Biochemist: The target is a response regulatory domain-containing protein.

Target sequence: MAKIAIVEDDLAIAQMYRLKFEAEGHKVEIAENGKLGLELCKQMKPDVVLLDLMMPEMNGDEMLEHMRSSDWGKHTKVIILTNVGEQEAPESLKKLGVTAFIVKAEMTPKQVSELVKQQVG

Starting minibinder sequence: SELRRLQLAMLRLGGEIRDALRAGDKREARRLYRRISRASRRLQAVERRTGDVDPAIAIFFKERIAAFRRAINQ

Here is the predicted structure of the unmutated complex.
């Protein structure tokens, strides 16, 4: 069992991943933007965060910068799950410490679930 | 595999339809909806033939297509 935070403004996608992870026995919480995502992660202390880059209010790379500046989020595992191609992603994401970068349309939800499982044991 | 390719196509088309609806471009959304509907029928046929069905994914695609249809028809 792991604690998984999904930070994603497309709630249909977030709910699909919640269903898959909950069926596997994980505890899942969803935040629909980066500001709410920071608050969620601070309280929940998740084992892994699935983080979209393109969100209203606060985009994903901005959220990650805030997390890495905090005591509670400095080492949290983060998997980017986004529509933005890897070439177009800021190089700074590697310096901020991401476990993986996933383009939504290049990995099936089953493949994404398997990658997350590898990270949380 | 054919299942994997259809699932990825469904995800791509779903994102494009969502973007079109957010932009208020219902004409584009309708064009893409026809494509995702065809892909959905092919995906279901592959699932029936192979027995390879992920319930979470199947529910997601079914509900997302229904929601798109409602949004387009408003």
């Amino acid at each position: 069992m792991a604690k998984i935070a999904i930070v994603e403004d497309d709630l249909a996608i977030a709910q699909m991943y919640r269903l898959k992870f909950e069926a596997e026995g994980h505890k899942v919480e969803i935040a629909e933007n980066g500001k709410l995502g920071l608050e969620l992660c601070k309280q929940m202390k998740p084992d892994v965060v699935l983080l979209d880059l393109m969100m209203p209010e606060m985009n994903g790379d901005e959220m990650l910068e805030h997390m890495r500046s905090s005591d509670w989020g400095k080492h949290t595992k983060v998997i980017i799950l986004t529509n933005v191609g890897e070439q177009e992603a800021p190089e700074s994401l590697k310096k901020l410490g991401v476990t993986a970068f996933i383009v939504k349309a290049e990995m099936t939800p089953k493949q994404v679930s398997e990658l997350v499982k590898q990270q949380v044991g | 595999s054919e299942l994997r390719r259809l699932q990825l196509a469904m995800l791509r088309l779903g994102g494009e339809i969502r973007d079109a609806l957010r932009a208020g471009d219902k004409r584009e959304a309708r064009r893409l909806y026809r494509r995702i509907s065809r892909a959905s029928r092919r995906l279901q046929a592959v699932e029936r033939r192979t027995g390879d069905v992920d319930p979470a994914i199947a529910i997601f695609f079914k509900e997302r297509i229904a929601a798109f249809r409602r949004a387009i028809n408003q």

Structural biologist: Every structure and every effect on binding here is a computational prediction, not a measurement.

Biochemist: How does L8I+R64F change the binder's affinity for the target?

Structural biologist: In the starting design, our first parent, L8 on helix 1 rests against target E106, M107 and T108, and R64 on helix 3 forms a salt bridge with target D10. Predicted affinity falls sharply, so the parent stays. The variant cannot be placed reliably on the target. Phenylalanine cannot pair with a carboxylate, and isoleucine branches closer to the backbone than leucine, so either substitution could be responsible.

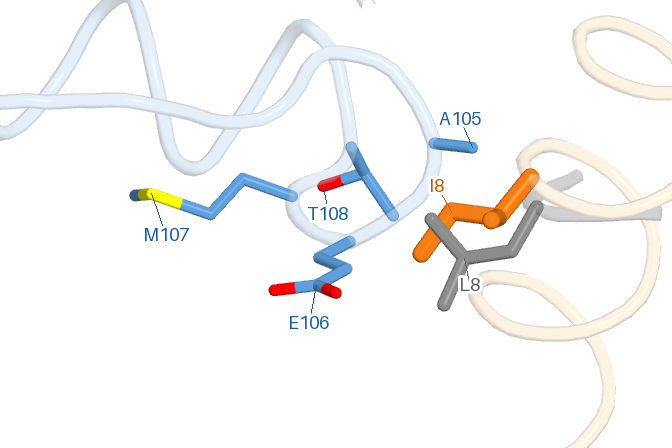
L8I is laid onto the parent's pose beside target A105, E106, M107 and T108, with the old side chain gray, the new one orange and target residues blue. Throughout, dashed lines are the polar contacts of just the one model drawn; the text goes by what most predictions agree on, which may be fewer bonds.

Biochemist: Does F60V hurt binding?

Structural biologist: F60, on helix 3, lies against target A12, I13 and M16. The substitution is predicted to help greatly, and this variant becomes the parent. V60 contacts target A12, Q15 and M16, while binder L11, A56 and F61 all gain packing on M16. The ring may be too bulky for this spot on the target helix, with valine letting its neighbours settle closer.

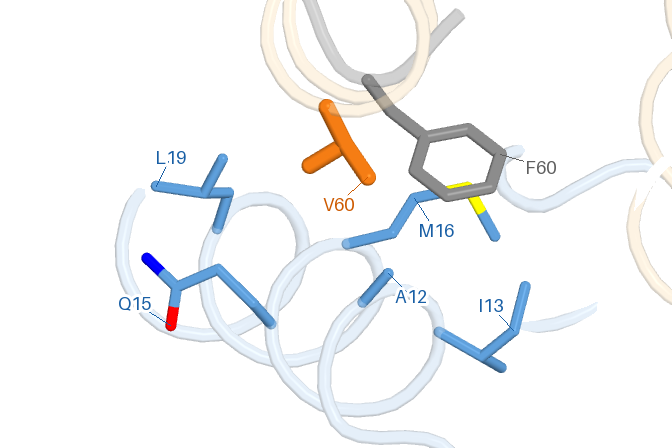
F60V is shown with target A12, I13, Q15, M16 and L19.

Biochemist: Explain what Q7I+R22K does to binding.

Structural biologist: Both sit on helix 1, where Q7 grazes target T108 and R22 forms a salt bridge with target D9. Modelled binding is badly impaired, and the parent is kept. I7 packs against T108 and K22 retains the bridge, but binder A56 loses contact with target M16 and K20. That may reflect a shift of the binder, though the local contacts do not explain so large a drop.

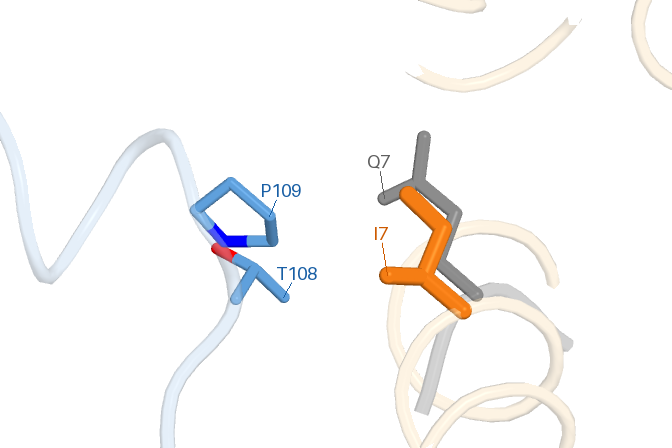
Q7I is shown with target T108 and P109.

Biochemist: Assume I57F+F61M is introduced. Is binding predicted to drop?

Structural biologist: On helix 3, I57 contacts target P109 and F61 contacts target M16. Binding is predicted to rise, making this the new parent. F57 reaches both M16 and P109, while M61 has no lasting target contact. Binder L11 trades M16 for P109, A56 leaves M16, and R4 exchanges a hydrogen bond to target Q111 for packing on T108. The ring at 57 plausibly spans two nonpolar surfaces, but its contribution cannot be separated from that of F61M.

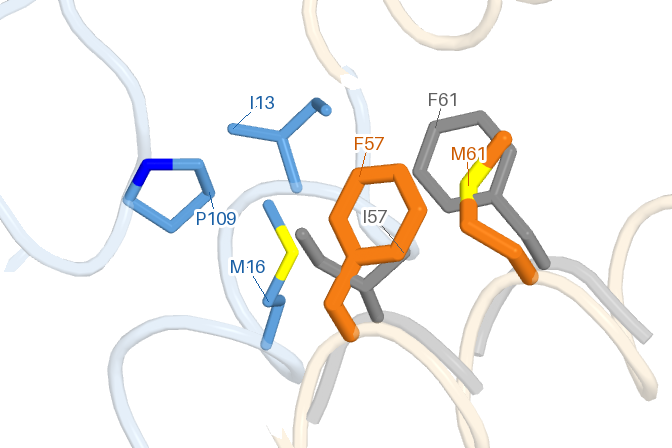
I57F+F61M is shown with target I13, M16 and P109.

Biochemist: Is L8V+R64M predicted to improve on that parent?

Structural biologist: Binder L8 lies along target E106, M107 and T108, while R64 pairs with target D10 and leans on A12. This is a large predicted step backward, so neither substitution is kept. No dependable binding arrangement emerges. Valine shortens the reach toward the target and methionine removes the charge facing D10, and either loss might matter.

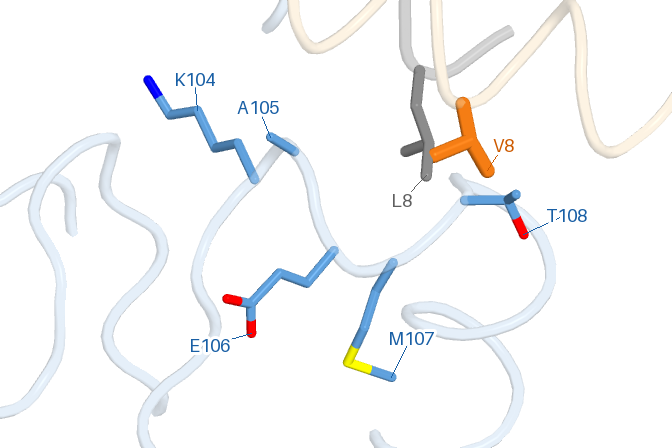
L8V is shown with target K104 through T108.

Biochemist: Does L8N+A56M weaken or strengthen the association?

Structural biologist: L8 covers that same stretch, and A56 on helix 3 sits against target L19 and K20. The computed association is much weaker, and the parent stands. The variant's placement is too uncertain to assign contacts. Asparagine may be too short and polar to replace leucine's packing, or methionine may crowd a space that suits alanine.

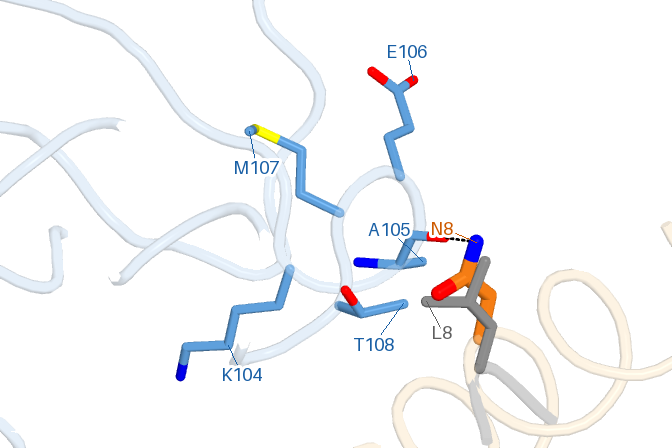
L8N is shown with target K104 through T108.

Biochemist: How does R4D+L8A change affinity?

Structural biologist: R4, a turn from L8 on helix 1, hydrogen bonds to the backbone of target E106, and both residues pack against target T108. Expected affinity is far lower, so the parent remains. D4 still contacts T108, but A8 only brushes target A105. Binder L11 loses target P109, although D54 gains packing on target K20. Alanine probably leaves a gap, and the lost hydrogen bond may add to the cost.

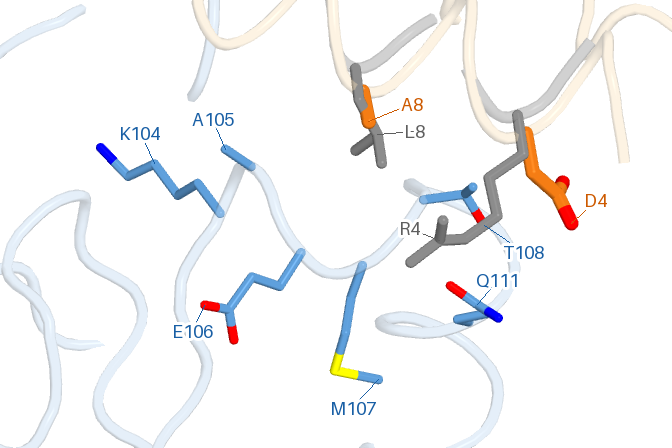
R4D+L8A is shown with target K104 through T108 and Q111.

Biochemist: Does Q7S+D54E hurt binding?

Structural biologist: Binder Q7 skims target T108, and D54, in the loop before helix 3, forms a salt bridge with target K20. Yes, predicted binding suffers, and the pair is set aside. S7 remains marginal, while E54 keeps the bridge and also packs against K20. Binder R4 regains its hydrogen bond to target Q111, and L11 its contact with target M16. These added contacts leave the decline unexplained.

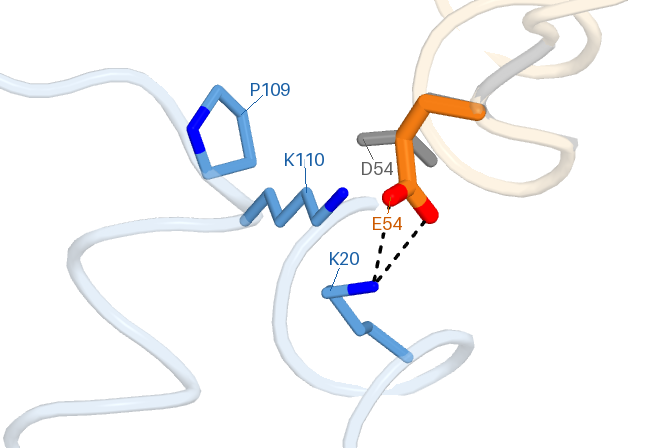
D54E is shown with target K20, P109 and K110.

Biochemist: Suppose R4H+D54W is introduced. Is binding expected to fall?

Structural biologist: Binder R4 engages the target's E106 backbone and T108, and D54 pairs with target K20. Yes, it is predicted to fall steeply, leaving the parent in place. There is no trustworthy model of this complex. Tryptophan puts uncharged bulk where an acid meets lysine, and histidine has less reach than arginine, so both are plausible causes.

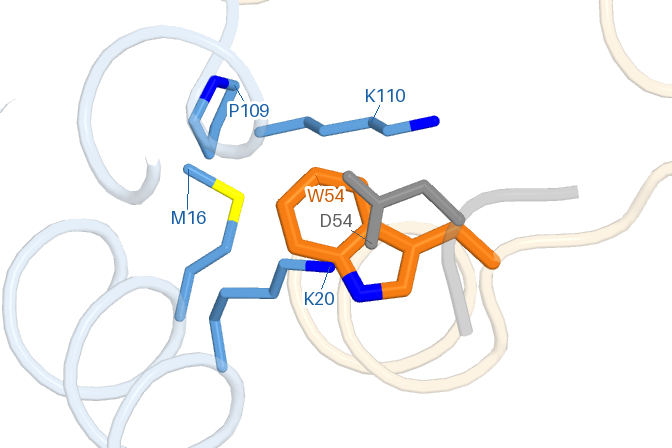
D54W is shown with target M16, K20, P109 and K110.

Biochemist: Against this target, is R4E+L8K an improvement on the parent?

Structural biologist: Again, binder R4 meets the target's E106 backbone and T108, and L8 covers target E106 through T108. Yes, it is a predicted improvement, and it becomes the parent. E4 packs against T108. K8 extends along target A105 through T108 and now supplies a hydrogen bond to the E106 backbone, while binder L11 loses its packing on target P109. Lysine's long carbon chain may replace leucine's packing while its amine adds a polar anchor, but the gain belongs to the pair.

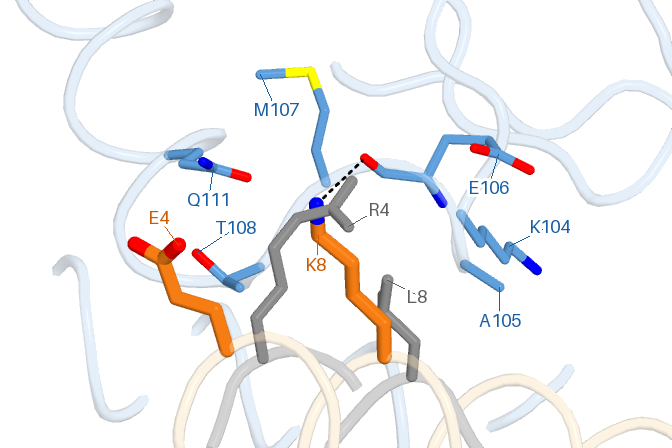
R4E+L8K is shown with target K104 through T108 and Q111.

Biochemist: Does F57I+R64K weaken or strengthen the association?

Structural biologist: Binder F57 spans target M16 and P109, while R64 pairs with target D10 and lies against A12 and I13. The modelled association weakens greatly, so the parent is retained. The variant finds no convincing position on the target. Lysine keeps the positive charge, which suggests that arginine's shape and hydrogen bonding, the ring at 57, or both are important.

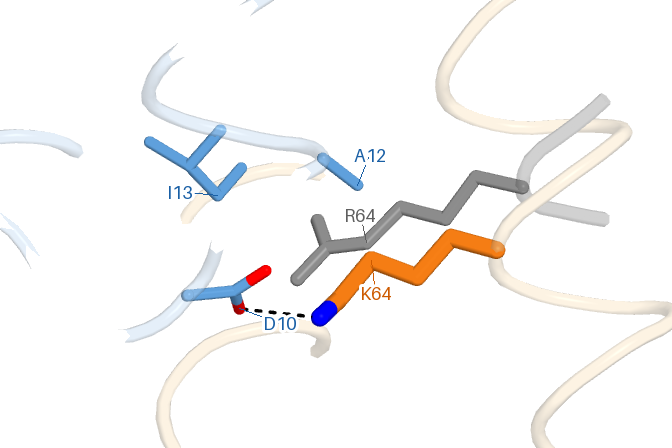
R64K is shown with target D10, A12 and I13.

Biochemist: Explain what R18Q does to binding.

Structural biologist: R18, on helix 1, forms salt bridges with target D9 and D10, hydrogen bonds to the D9 backbone and packs against D10. The substitution severely impairs predicted binding and is not kept. Q18 retains only the D10 packing. Binder V60 also loses target Q15, while R12 gains target A105. With just one substitution involved, the likely reason is that shorter, neutral glutamine cannot grip this acidic loop.

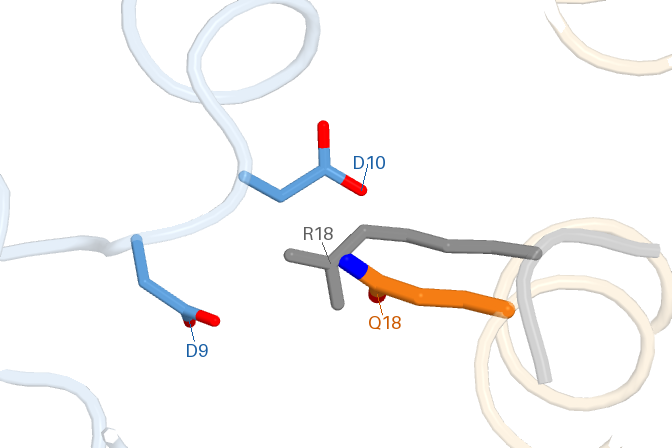
R18Q is shown with target D9 and D10.

Biochemist: Assume R12F+F57I is made. Is binding predicted to drop?

Structural biologist: R12 on helix 1 has only a glancing contact with target A105, and binder F57 bridges target M16 and P109. Yes, a large drop is predicted, and the parent holds. F12 packs against A105, while I57 keeps M16 but misses P109. Binder L11 gains M16, but R18 loses its hydrogen bond to the target's D9 backbone and A56 loses target K20. Both variants containing F57I fare poorly, which points toward the ring without isolating it.

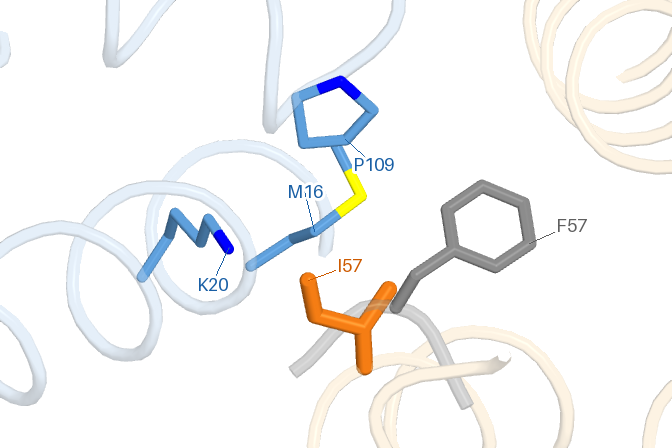
F57I is shown with target M16, K20 and P109.

Biochemist: Is L11E predicted to be an improvement?

Structural biologist: L11, on helix 1, lightly touches target I13, M16, K104, A105, M107 and P109. No, it is a major step backward in the predictions, so leucine stays. The variant has no well-defined bound arrangement. Light as its contacts are, L11 faces a largely nonpolar patch, where burying a carboxylate is probably costly.

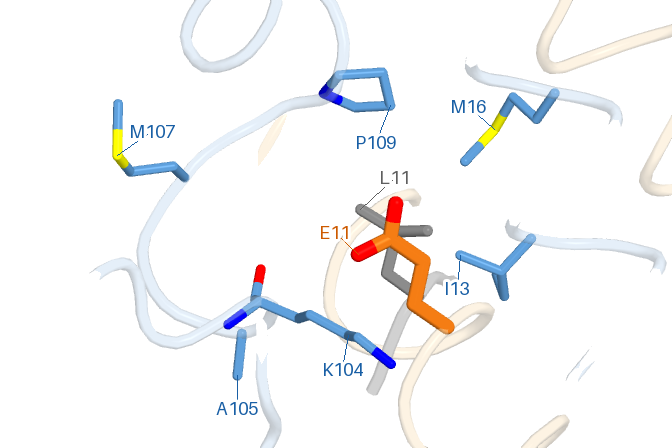
L11E is shown with target I13, M16, K104, A105, M107 and P109.

Biochemist: Does E4L+L11I weaken or strengthen the association?

Structural biologist: Binder E4 rests on target T108, and L11 sits loosely over that nonpolar patch. The association is computed to weaken sharply, and the parent is unchanged. L4 only grazes target E106 and T108, I11 skims target I13, K104 and A105, and binder K8 loses target M107. Isoleucine's branching may fit the patch poorly, or losing glutamate may unsettle K8 a helical turn away.

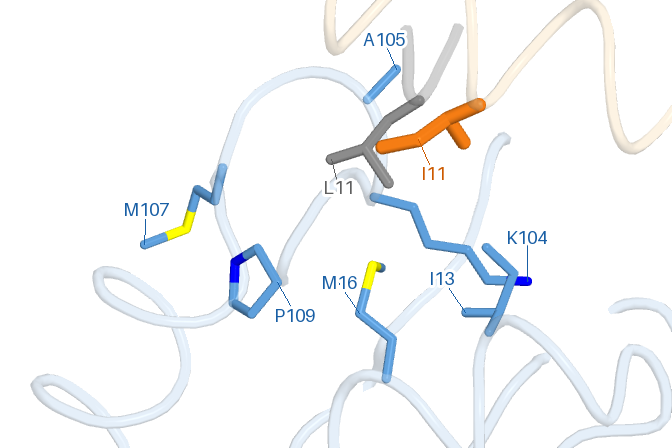
L11I is shown with target I13, M16, K104, A105, M107 and P109.

Biochemist: How does V60A change affinity?

Structural biologist: V60, on helix 3, nestles against target A12, Q15 and M16. Predicted affinity is much lower, so valine is kept. A60 holds only M16. Binder R18 loses its hydrogen bond to the target's D9 backbone and A56 loses target K20, though R12 gains target A105. Alanine seems to underfill a site that phenylalanine overfills.

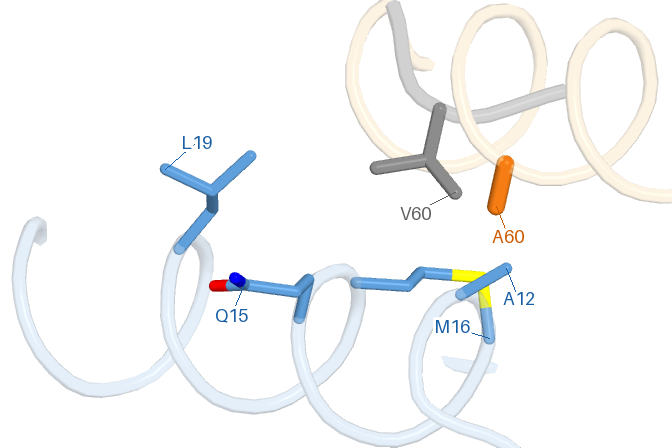
V60A is shown with target A12, Q15, M16 and L19.

Biochemist: Which design is best overall?

Structural biologist: The one carrying R4E+L8K+I57F+F60V+F61M. It is predicted to bind far better than the starting design, and its interface is modelled with confidence.

Final sequence: SELERLQKAMLRLGGEIRDALRAGDKREARRLYRRISRASRRLQAVERRTGDVDPAFAIVMKERIAAFRRAINQ

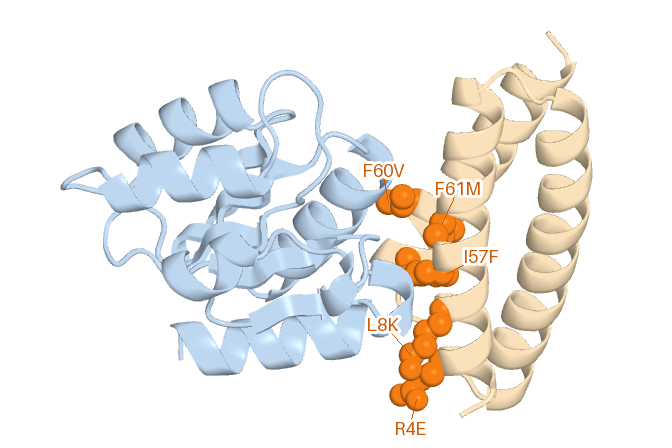
The whole final complex is shown with the target pale blue, the binder pale orange and side chains that differ from the start as orange spheres.

Biochemist: What does this target want from a binder?

Structural biologist: The predictions favor charge pairs around a closely fitted nonpolar centre. Binder R18, R22 and R64 meet the target's acidic D9 and D10, with the clearest evidence for arginine at 18, while binder D54 pairs with target K20.

In the centre, around target M16, they favor a medium-sized valine at binder position 60 and leucine at 11. On the evidence of paired substitutions, they also favor a small residue at 56, an aromatic ring at 57 reaching target P109, and a long side chain at 8 along target A105 through T108, best as lysine together with glutamate at 4.

They disfavor glutamine at 18, a negative charge at 11, and either phenylalanine or alanine at 60. Variants that shorten position 8 or replace D54 or R64 also fare poorly, though always alongside another substitution. Extra contacts alone do not ensure better predicted binding.